# Worked Problems on a RING Domain: Fitting a Three-Helix Minibinder

The target is a RING-type E3 ubiquitin transferase from Emiliania huxleyi, shown as a sequence that may be one domain of the protein. RING domains help pass ubiquitin from an E2 enzyme to a substrate.

Target sequence: MGNASSTTDEPGNRSRSPQAARLQAREVTPLELLLLREFVEQHLQQSRDGASAGEIEQRTAAWTVTDVGKLPEELRTCCVCLEDVCAGQPVRTLPCLHTFHAQCAEEWLKKKKTCPLCQFDIVDGADGGSSSQEA

Starting binder, 93 residues: PSESEIEEILERVIKEVFKRINIEAPESFADYMVRFFMKRLRERGIKSEKEFKIFIDSMIDRMLEVFGGSDVDKEEIKREAREDIEAIYKELQ

Predicted starting complex, target first:
């Protein structure tokens, strides 16, 4: 009655290219291949966690706030830096109509391609539909 | 109406609002706004002409609030949008 559950291996923080290649060739089970493929595919889709500078420039609107009182109340404070939006400051509005300081939006979107408030994805757009699902 | 007909109305309204508020926006920005609003339409299950008119009115209101277009005659923009919607729904009748 081997107690493998109590002594489960926790090997997971090592990655060695030559060993991975050899594991592929000799020791990798079909299930491990499937799990690895799913992880790689998810990571490749998420490897663009952020948007490129070109995507930010072409898919958001940069403008200057002239009257903060005309902004909706929930947009008068930038939720990225937690500081108020002030008249004369450059801002960026995302396609979901959420607005942040321009620098804050740029720094955020380079790291995460989704809106900080509603998670709209400016790289893939509204492809929340399951078009890439297998039937 | 087909999704492409709905997308065409969204794009036309969005671009008309931008013309009226004189905001320079990249061409792709409007495309991505259409994608966003199409997703919202699908999520809300909007199917009827009346629901779509209400959705478009809300979209126009929100755009003008965000971009500071208080001097724009939003009722004219809304009326034009409703006429476009009515024309598309007449084809289905």
């Amino acid at each position: 009655m081997g107690n493998a559950s109590s002594t489960t291996d926790e090997p997971g923080n090592r990655s060695r290219s030559p060993q991975a290649a050899r594991l592929q060739a000799r020791e990798v089970t079909p299930l491990e291949l499937l799990l690895l493929r799913e992880f790689v595919e998810q990571h490749l889709q998420q490897s663009r966690d952020g948007a490129s500078a070109g995507e930010i420039e072409q898919r958001t609107a940069a403008w200057t706030v002239t009257d903060v009182g005309k902004l909706p109340e929930e947009l008068r404070t930038c939720c990225v830096c937690l500081e108020d939006v002030c008249a004369g400051q450059p801002v960026r509005t995302l396609p979901c109509l959420h607005t942040f300081h321009a620098q804050c939006a740029e720094e955020w979107l380079k790291k995460k391609k989704t809106c900080p408030l509603c998670q709209f994805d400016i790289v893939d757009g509204a492809d929340g539909g399951s078009s890439s699902q297998e039937a | 109406p087909s999704e492409s007909e709905i997308e065409e109305i969204l794009e036309r309204v969005i671009k008309e609002v931008f013309k009226r508020i004189n905001i320079e926006a990249p061409e792709s920005f409007a495309d991505y706004m259409v994608r966003f609003f199409m997703k919202r339409l699908r999520e809300r299950g909007i199917k009827s002409e009346k629901e779509f008119k209400i959705f478009i009115d809300s979209m126009i209101d929100r755009m003008l609030e965000v971009f500071g277009g208080s001097d724009v005659d939003k009722e004219e923009i809304k009326r034009e949008a409703r006429e476009d919607i009515e024309a598309i729904y007449k084809e289905l009748q």

All the structures here, and every gain, loss or tie, are computed estimates, not measurements. Whether any of these designs really binds is unknown.

The modelled site on the target mixes oily and charged residues. P95, L97, F120 and I122 offer greasy surface, with W63 and L75 nearby. Around them sit charges: R59 and K70 are positive, E74 and D127 negative. The binder meets this surface with helix 2, helix 3 and the loops beside them. Each round below applies its edits to the baseline, the best design so far.

## The start of helix 2, facing Q58 to P95

Problem 1. The edits are F29L, Y32W and R62K. On the binder's helix 2, F29 shares a backbone hydrogen bond with the target's Q58 and lies against R59, T60, A61, T93, L94 and P95. Y32, about a turn later, touches target residues R59, P95, F120, I122 and G125, and hydrogen-bonds to R59 and the backbone of V123. On helix 3, R62 forms a salt bridge with the target's E74 and covers L97. Can close relatives replace all three?

Solution. The triple variant is far inferior by the score, and the baseline stays. The model settles on no reliable placement, so no new contacts can be read. Tryptophan is bulkier than tyrosine and lacks its hydroxyl, which may hurt at 32, but the three edits cannot be separated.

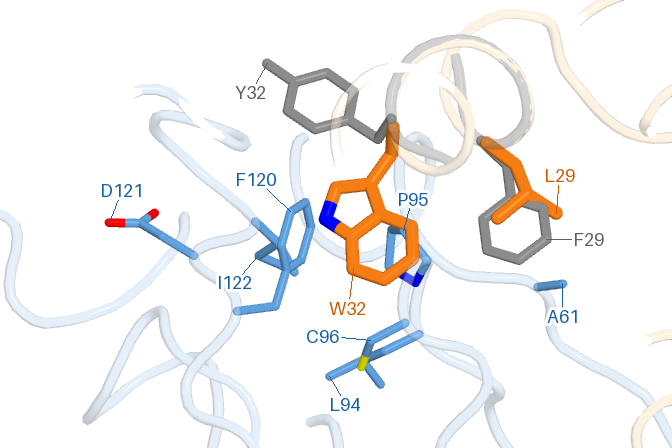
Close-up of F29L and Y32W laid onto the earlier design's pose, with the old side chains gray, the new ones orange and target residues including A61, L94, P95, F120 and I122 blue. Only one of the repeated predictions is pictured each time, with dashes for its possible hydrogen bonds; the text goes by what most predictions agree on, which may be fewer bonds.

Problem 2. The edits are F29H and M63N. F29 has the contacts just described; M63, on the binder's helix 3, rests on the target's L97. What happens when both positions turn polar?

Solution. This variant is much less likely to bind, by the model, and is dropped. Again there is no trustworthy pose. Asparagine's polar amide is probably a poor partner for oily L97, though the pair does not show which edit matters more.

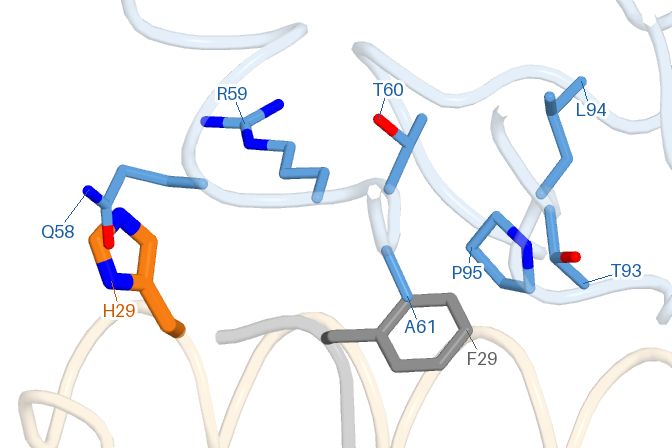
Close-up of F29H laid onto the earlier design's pose, with target residues Q58, R59, T60, A61, T93, L94 and P95.

## The later turns of helix 2, facing F120 to D127

Problem 3. The edits are F36Y and K39L. F36 sits on the binder's helix 2 against the target's P95, C96 and F120. K39, a turn further on, only grazes A126. Does a hydroxyl at 36 and an oily side chain at 39 help?

Solution. The modelled interface improves, and Y36 and L39 enter the baseline. Y36 keeps all three of the old contacts, while L39 now covers the target's F120 and A126. Nearby, the binder's R40 gains a salt bridge with D127. Leucine probably suits this greasy patch better than charged lysine does, although the two edits were not tested apart.

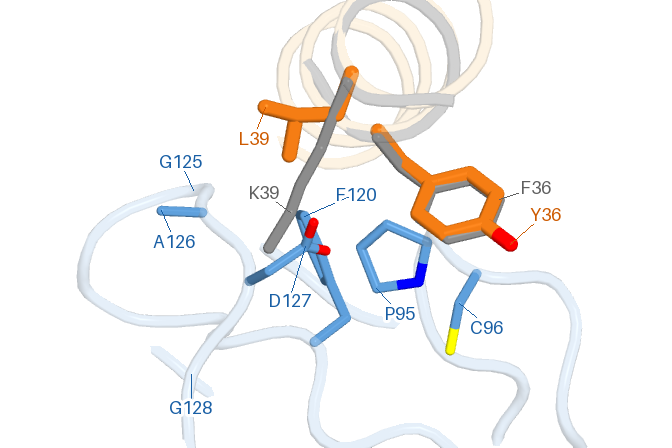
Close-up of F36Y and K39L, with target residues P95, C96, F120, G125, A126, D127 and G128.

Problem 4. The edits are F29L, Y32A and S58A. F29 and Y32 still hold the target's Q58 to P95 stretch, with Y32 also reaching I122, G125 and V123. S58, on the binder's helix 3, has no lasting contact with the target. How much do the two aromatic rings matter?

Solution. The score barely moves, so the baseline stands. L29 keeps the backbone hydrogen bond to Q58 and its place on R59, T60, A61 and P95, but leaves T93 and L94. A32 retains only P95, and the binder's M33 lets go of L97. These contacts do not explain why so much loss costs so little.

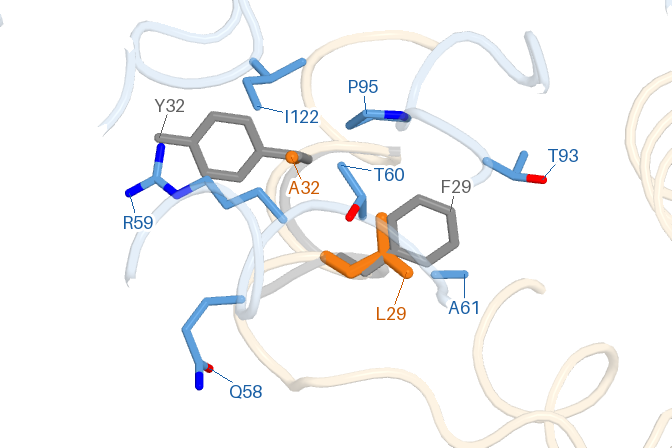
Close-up of F29L and Y32A, with target residues Q58, R59, T60, A61, T93, P95 and I122.

Problem 5. The edits are Y36W and L39M. In the baseline, Y36 covers the target's P95, C96 and F120, and L39 covers F120 and A126. Is there room for a larger ring and a longer, flexible chain?

Solution. The variant performs on a par with the baseline in silico and is not carried forward. Both new side chains keep every contact of the old ones. Elsewhere, the binder's V66 reaches L97 and D71 pairs with K70, while E43 comes near the like-charged D127. Swapping aromatic for aromatic and oily for oily likely preserves the chemistry.

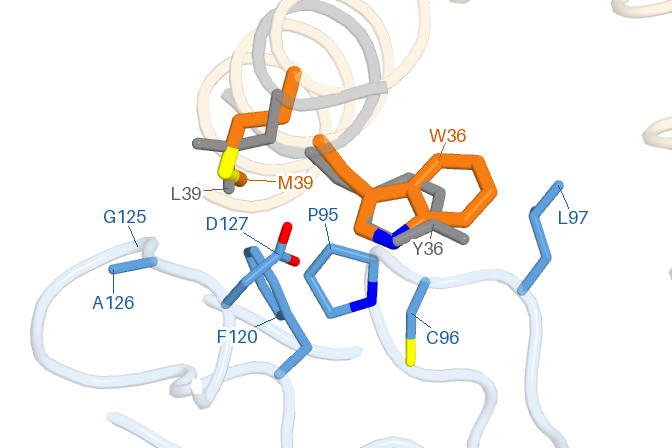
Close-up of Y36W and L39M, with target residues P95, C96, L97, F120, G125, A126 and D127.

## From the P26 loop along helix 2

Problem 6. The edits are P26L, F29A and L39T. P26, in the loop before the binder's helix 2, rests on the target's Q58; F29 and L39 hold their usual places near P95 and F120. What if two oily anchors shrink while the loop residue grows?

Solution. The result underperforms badly in silico, and the baseline is kept. The pose is too uncertain to yield contacts. Alanine and threonine offer less greasy surface than phenylalanine and leucine, a likely part of the problem, but no single edit can be blamed.

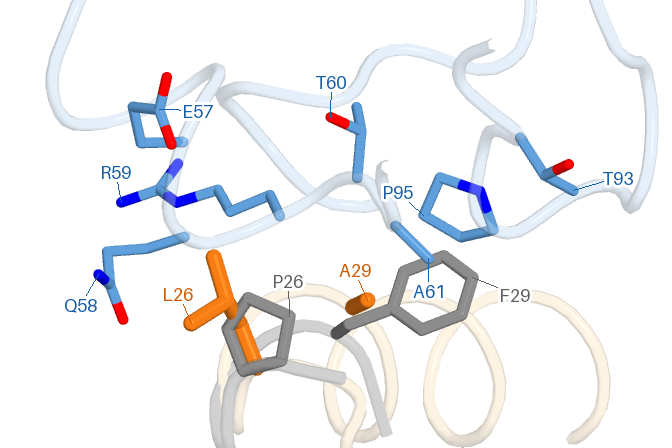
Close-up of P26L and F29A laid onto the earlier design's pose, with target residues E57, Q58, R59, T60, A61, T93 and P95.

Problem 7. The edits are Y32E and E65R. Y32 bonds to the target's R59 and the backbone of V123 while lying on P95, I122 and G125. E65, on the binder's helix 3, rests on P72. Could a glutamate exploit positive R59?

Solution. It does find R59, yet the variant is far inferior by the score and is set aside. E32 forms the salt bridge and stays on P95, but loses I122, G125 and V123. R65 remains on P72, and S28 gains a hydrogen bond to the backbone of Q58. Meanwhile L39 leaves F120 and A126, and R40 loses D127. A charge beside oily I122 is a plausible cost, with E65R an unresolved contributor.

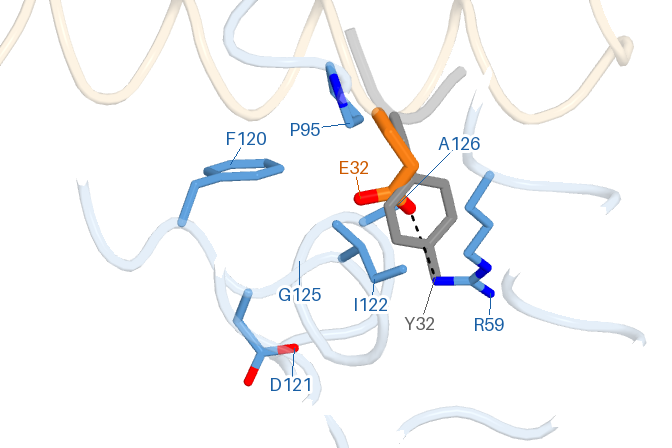
Close-up of Y32E, with target residues R59, P95, F120, D121, I122, G125 and A126.

Problem 8. The edits are F29H and M33I. F29 has its familiar contacts on the target, and M33, next along the binder's helix 2, touches P95 and L97. Can a polar ring work at 29 in this baseline?

Solution. There is no clear change, so the edits are not adopted. H29 keeps the backbone bond to Q58 and its contacts with R59, T60, A61 and P95. It leaves the sides of T93 and L94 but hydrogen-bonds to T93's backbone. I33 holds P95 and loses L97, which the binder's V66 now reaches; D71 also pairs with K70. The new hydrogen bond may offset some lost oily contact.

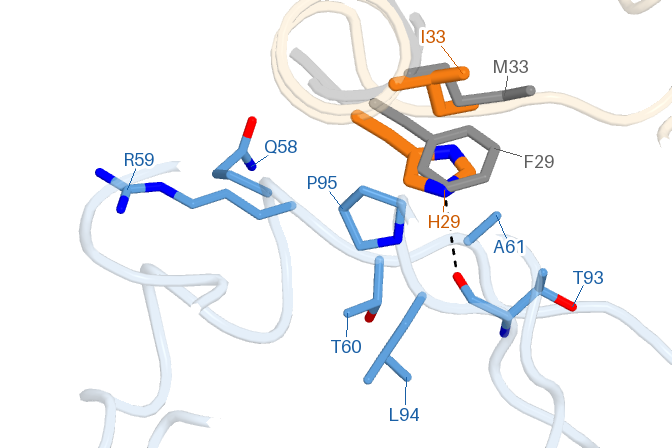
Close-up of F29H and M33I, with target residues Q58, R59, T60, A61, T93, L94 and P95.

Problem 9. The edits are F29D and Y32L. The same two binder residues span the target from Q58 to V123. What follows from an acid at one and a plain oily chain at the other?

Solution. By the model, binding becomes far less likely, and the baseline is unchanged. No dependable pose emerges. Aspartate's charge is probably a bad match for A61, L94 and P95; the part played by L32 stays unknown.

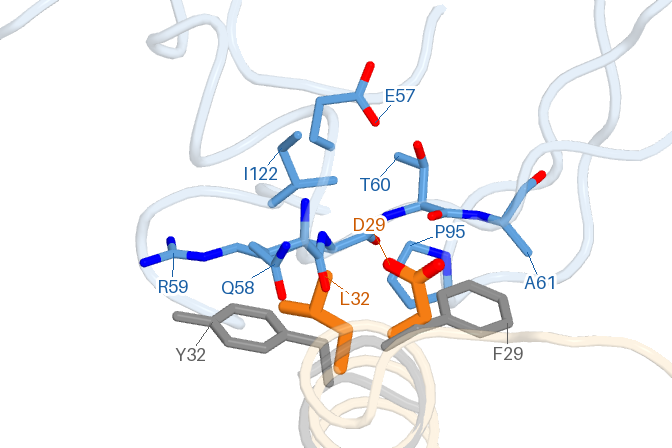
Close-up of F29D and Y32L laid onto the earlier design's pose, with target residues E57, Q58, R59, T60, A61, P95 and I122.

## Both helices, around L97 and P72

Problem 10. The edits are F29I, F37W and E65F. F29 is as before; F37, on the binder's helix 2, lies on the target's L97, and E65, on helix 3, lies on P72. Do three oily replacements add up?

Solution. They come out level with the baseline, which remains. I29 keeps its backbone bond to Q58 and touches R59, T60 and A61, but not T93, L94 or P95. W37 has only slight contact with L97, and Y36 leaves P95. In return, F65 covers L71 as well as P72, and P26 reaches E57, T60 and A61. The gains and losses may simply balance.

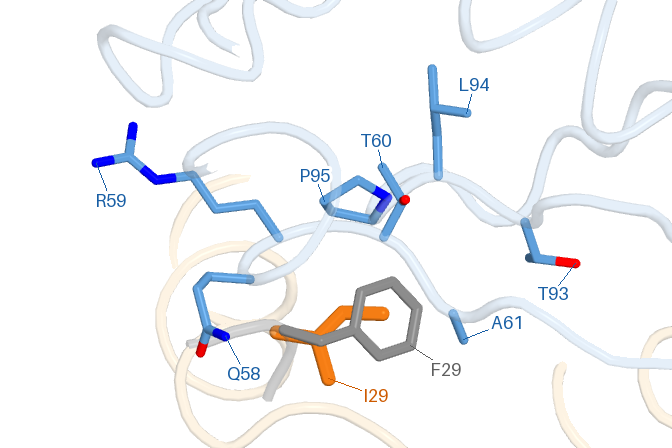
Close-up of F29I, with target residues Q58, R59, T60, A61, T93, L94 and P95.

Problem 11. The edits are I23M, R35H and R40E. I23, in a binder loop, lies on the target's W63. On helix 2, R35 lightly touches D124 and G125, and R40 holds D127 in a salt bridge. What does reversing the charge at 40 do?

Solution. The modelled interface deteriorates sharply, and the edits are rejected. M23 stays on W63 and H35 moves onto A126, but E40 has no lasting partner. F67 gains L97, while L39 loses A126. Glutamate cannot pair with the like-charged D127, a likely cause, though two other edits came with it.

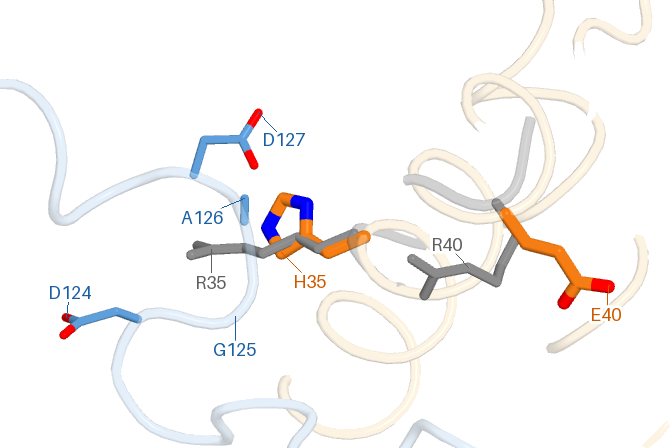
Close-up of R35H and R40E, with target residues D124, G125, A126 and D127.

Problem 12. The edits are Y36K, E65P and F67P. Y36 covers the target's P95, C96 and F120. On the binder's helix 3, E65 lies on P72 and F67 on W63 and T93. Can these positions take a charge and two prolines?

Solution. The variant is far inferior by the score, leaving the baseline as it was. No placement is reliable enough to describe. Proline disfavors helices, so two of them probably disturb helix 3, but Y36K may contribute too.

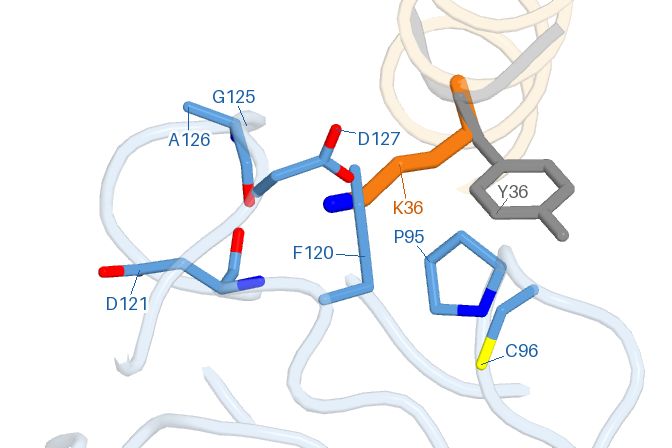
Close-up of Y36K laid onto the earlier design's pose, with target residues P95, C96, F120, D121, G125, A126 and D127.

Problem 13. The edits are P26S and Y32A. P26 rests on the target's Q58, and Y32 makes its contacts from R59 to G125. Can a small polar residue in the loop accompany the loss of the tyrosine?

Solution. The two designs are nearly indistinguishable by the score, so nothing is carried forward. S26 hydrogen-bonds to both the side chain and the backbone of Q58, while A32 keeps only P95. The serine's polar contacts may compensate, but round 4 also tied with A32 and no serine.

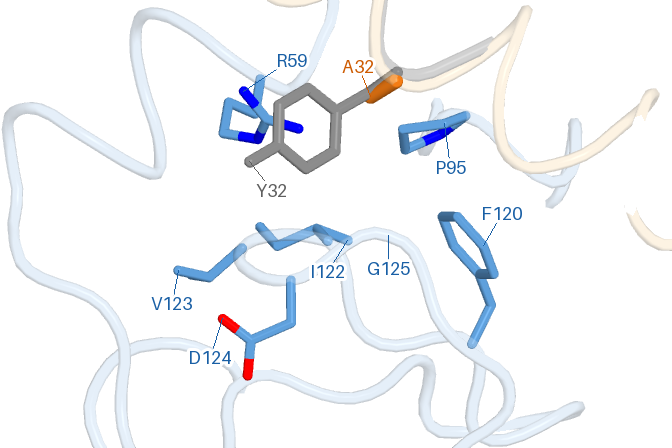
Close-up of Y32A, with target residues R59, P95, F120, I122, V123, D124 and G125.

Problem 14. The edits are L39V and E65A. L39 covers the target's F120 and A126, and E65 lies on P72. Does a shorter side chain suffice at each?

Solution. The pair is less likely to bind, by the model, and the baseline holds. V39 loses F120 and A126, keeping a slight touch on D127. A65 still meets P72, but I23 comes away from W63. Valine is probably too short to replace leucine here, although the edits were joined.

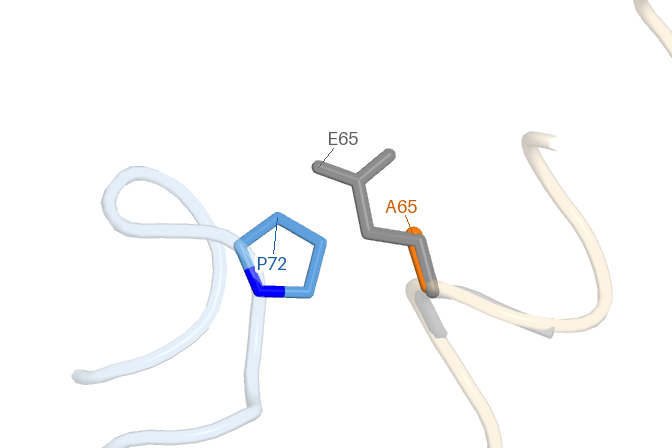
Close-up of E65A, with target residue P72.

## The loop after helix 3, facing W63 to L71

Problem 15. The edits are G68Q, S70D and D71E. All three sit in the loop after the binder's helix 3. G68 and D71 have no lasting contact with the target, and S70 only brushes K70. Is there something here to reach?

Solution. The variant outperforms the baseline in silico and replaces it. Q68 lies on W63 and K70 and hydrogen-bonds to T66 and to the backbones of T66 and D67. D70 forms a salt bridge with K70, E71 remains without a partner, and F67 gains L97. An acid opposite a lysine is a sensible charge match, but Q68 arrived with it, so credit is shared.

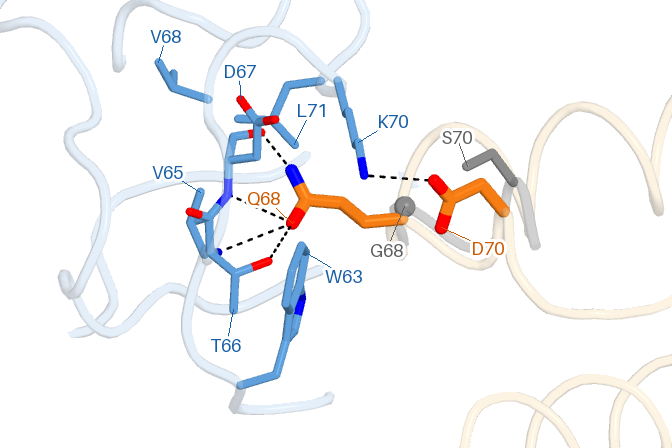
Close-up of G68Q and S70D, with target residues W63, V65, T66, D67, V68, K70 and L71.

Problem 16. The edits are Y36F and Q68L. Y36 covers the target's P95, C96 and F120; Q68 has the new polar contacts on T66 and D67. Are the hydroxyl at 36 and the amide at 68 needed?

Solution. The outcome is a tie, and Y36 and Q68 stay. F36 keeps all three contacts. L68 gives up the hydrogen bonds but lies on W63, K70 and L71, while R62 loses P72 and F67 loses L97. Oily contact with W63 and L71 may stand in for the lost polar bonds.

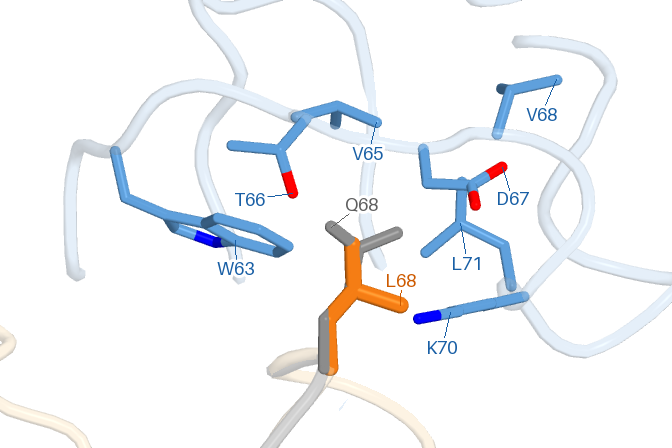
Close-up of Q68L, with target residues W63, V65, T66, D67, V68, K70 and L71.

Problem 17. The edits are Y36A, L39R and E65S. Y36 and L39 cover the target's P95 to A126 patch, and E65 rests on P72. Can a small residue and a charged one hold that patch?

Solution. The modelled interface deteriorates, and the baseline survives. A36 still meets P95, C96 and F120. R39 bonds to the backbone of C118 and lies on F120 and D127, but R40 loses D127. S65 touches K70, L71 and P72 only lightly; P26 gains T60 and R35 gains F120. Alanine offers less surface than tyrosine, one likely reason among three edits.

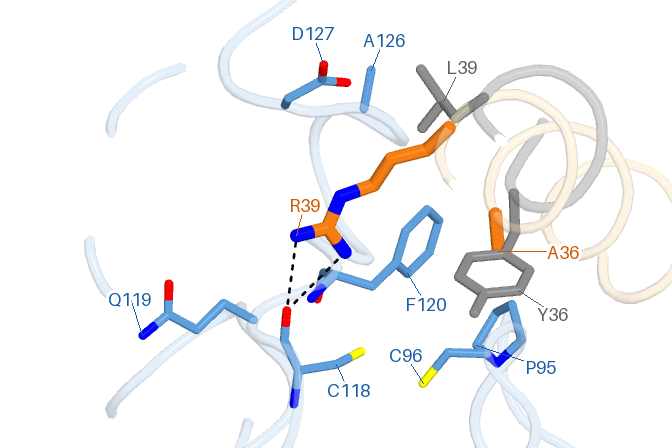
Close-up of Y36A and L39R, with target residues P95, C96, C118, Q119, F120, A126 and D127.

## The finished interface

The overall best is the design from round 15, superior to the start by the score. It carries F36Y, K39L, G68Q, S70D and D71E.

Final binder: PSESEIEEILERVIKEVFKRINIEAPESFADYMVRYFMLRLRERGIKSEKEFKIFIDSMIDRMLEVFQGDEVDKEEIKREAREDIEAIYKELQ

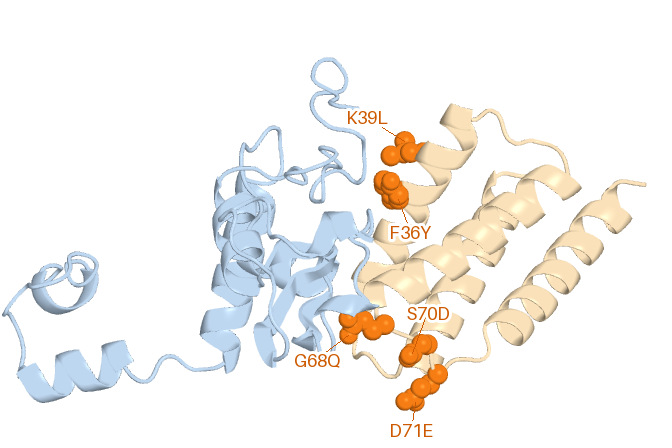
The whole final complex, target pale blue and binder pale orange, with the side chains that differ from the start as orange spheres.

## What this target wants from a binder

The predictions favor an oily face on helix 2. Position 36 suits an aromatic ring on P95, C96 and F120: phenylalanine, tyrosine and tryptophan all hold up, while lysine and alanine appear only in losing sets. Position 39 favors leucine or methionine over F120 and A126; threonine, valine and arginine all sit in losing combinations. At 40, a positive charge suits D127.

Position 29 is more forgiving. Leucine, isoleucine and histidine each tie in some company, though leucine and histidine also appear in failed sets; alanine and aspartate appear only in failures. At 32, alanine ties twice, so tyrosine's many contacts look less essential than they seem, while glutamate, leucine and tryptophan occur only in losing sets.

In the loop after helix 3, position 68 favors a side chain that reaches W63 and K70, either glutamine or leucine, and 70 favors an acid for K70. Position 65 remains unresolved, since its edits never came alone. The safest things to avoid are a negative charge facing D127, charges buried among the oily residues, and prolines within helix 3, each an inference from edits made in company.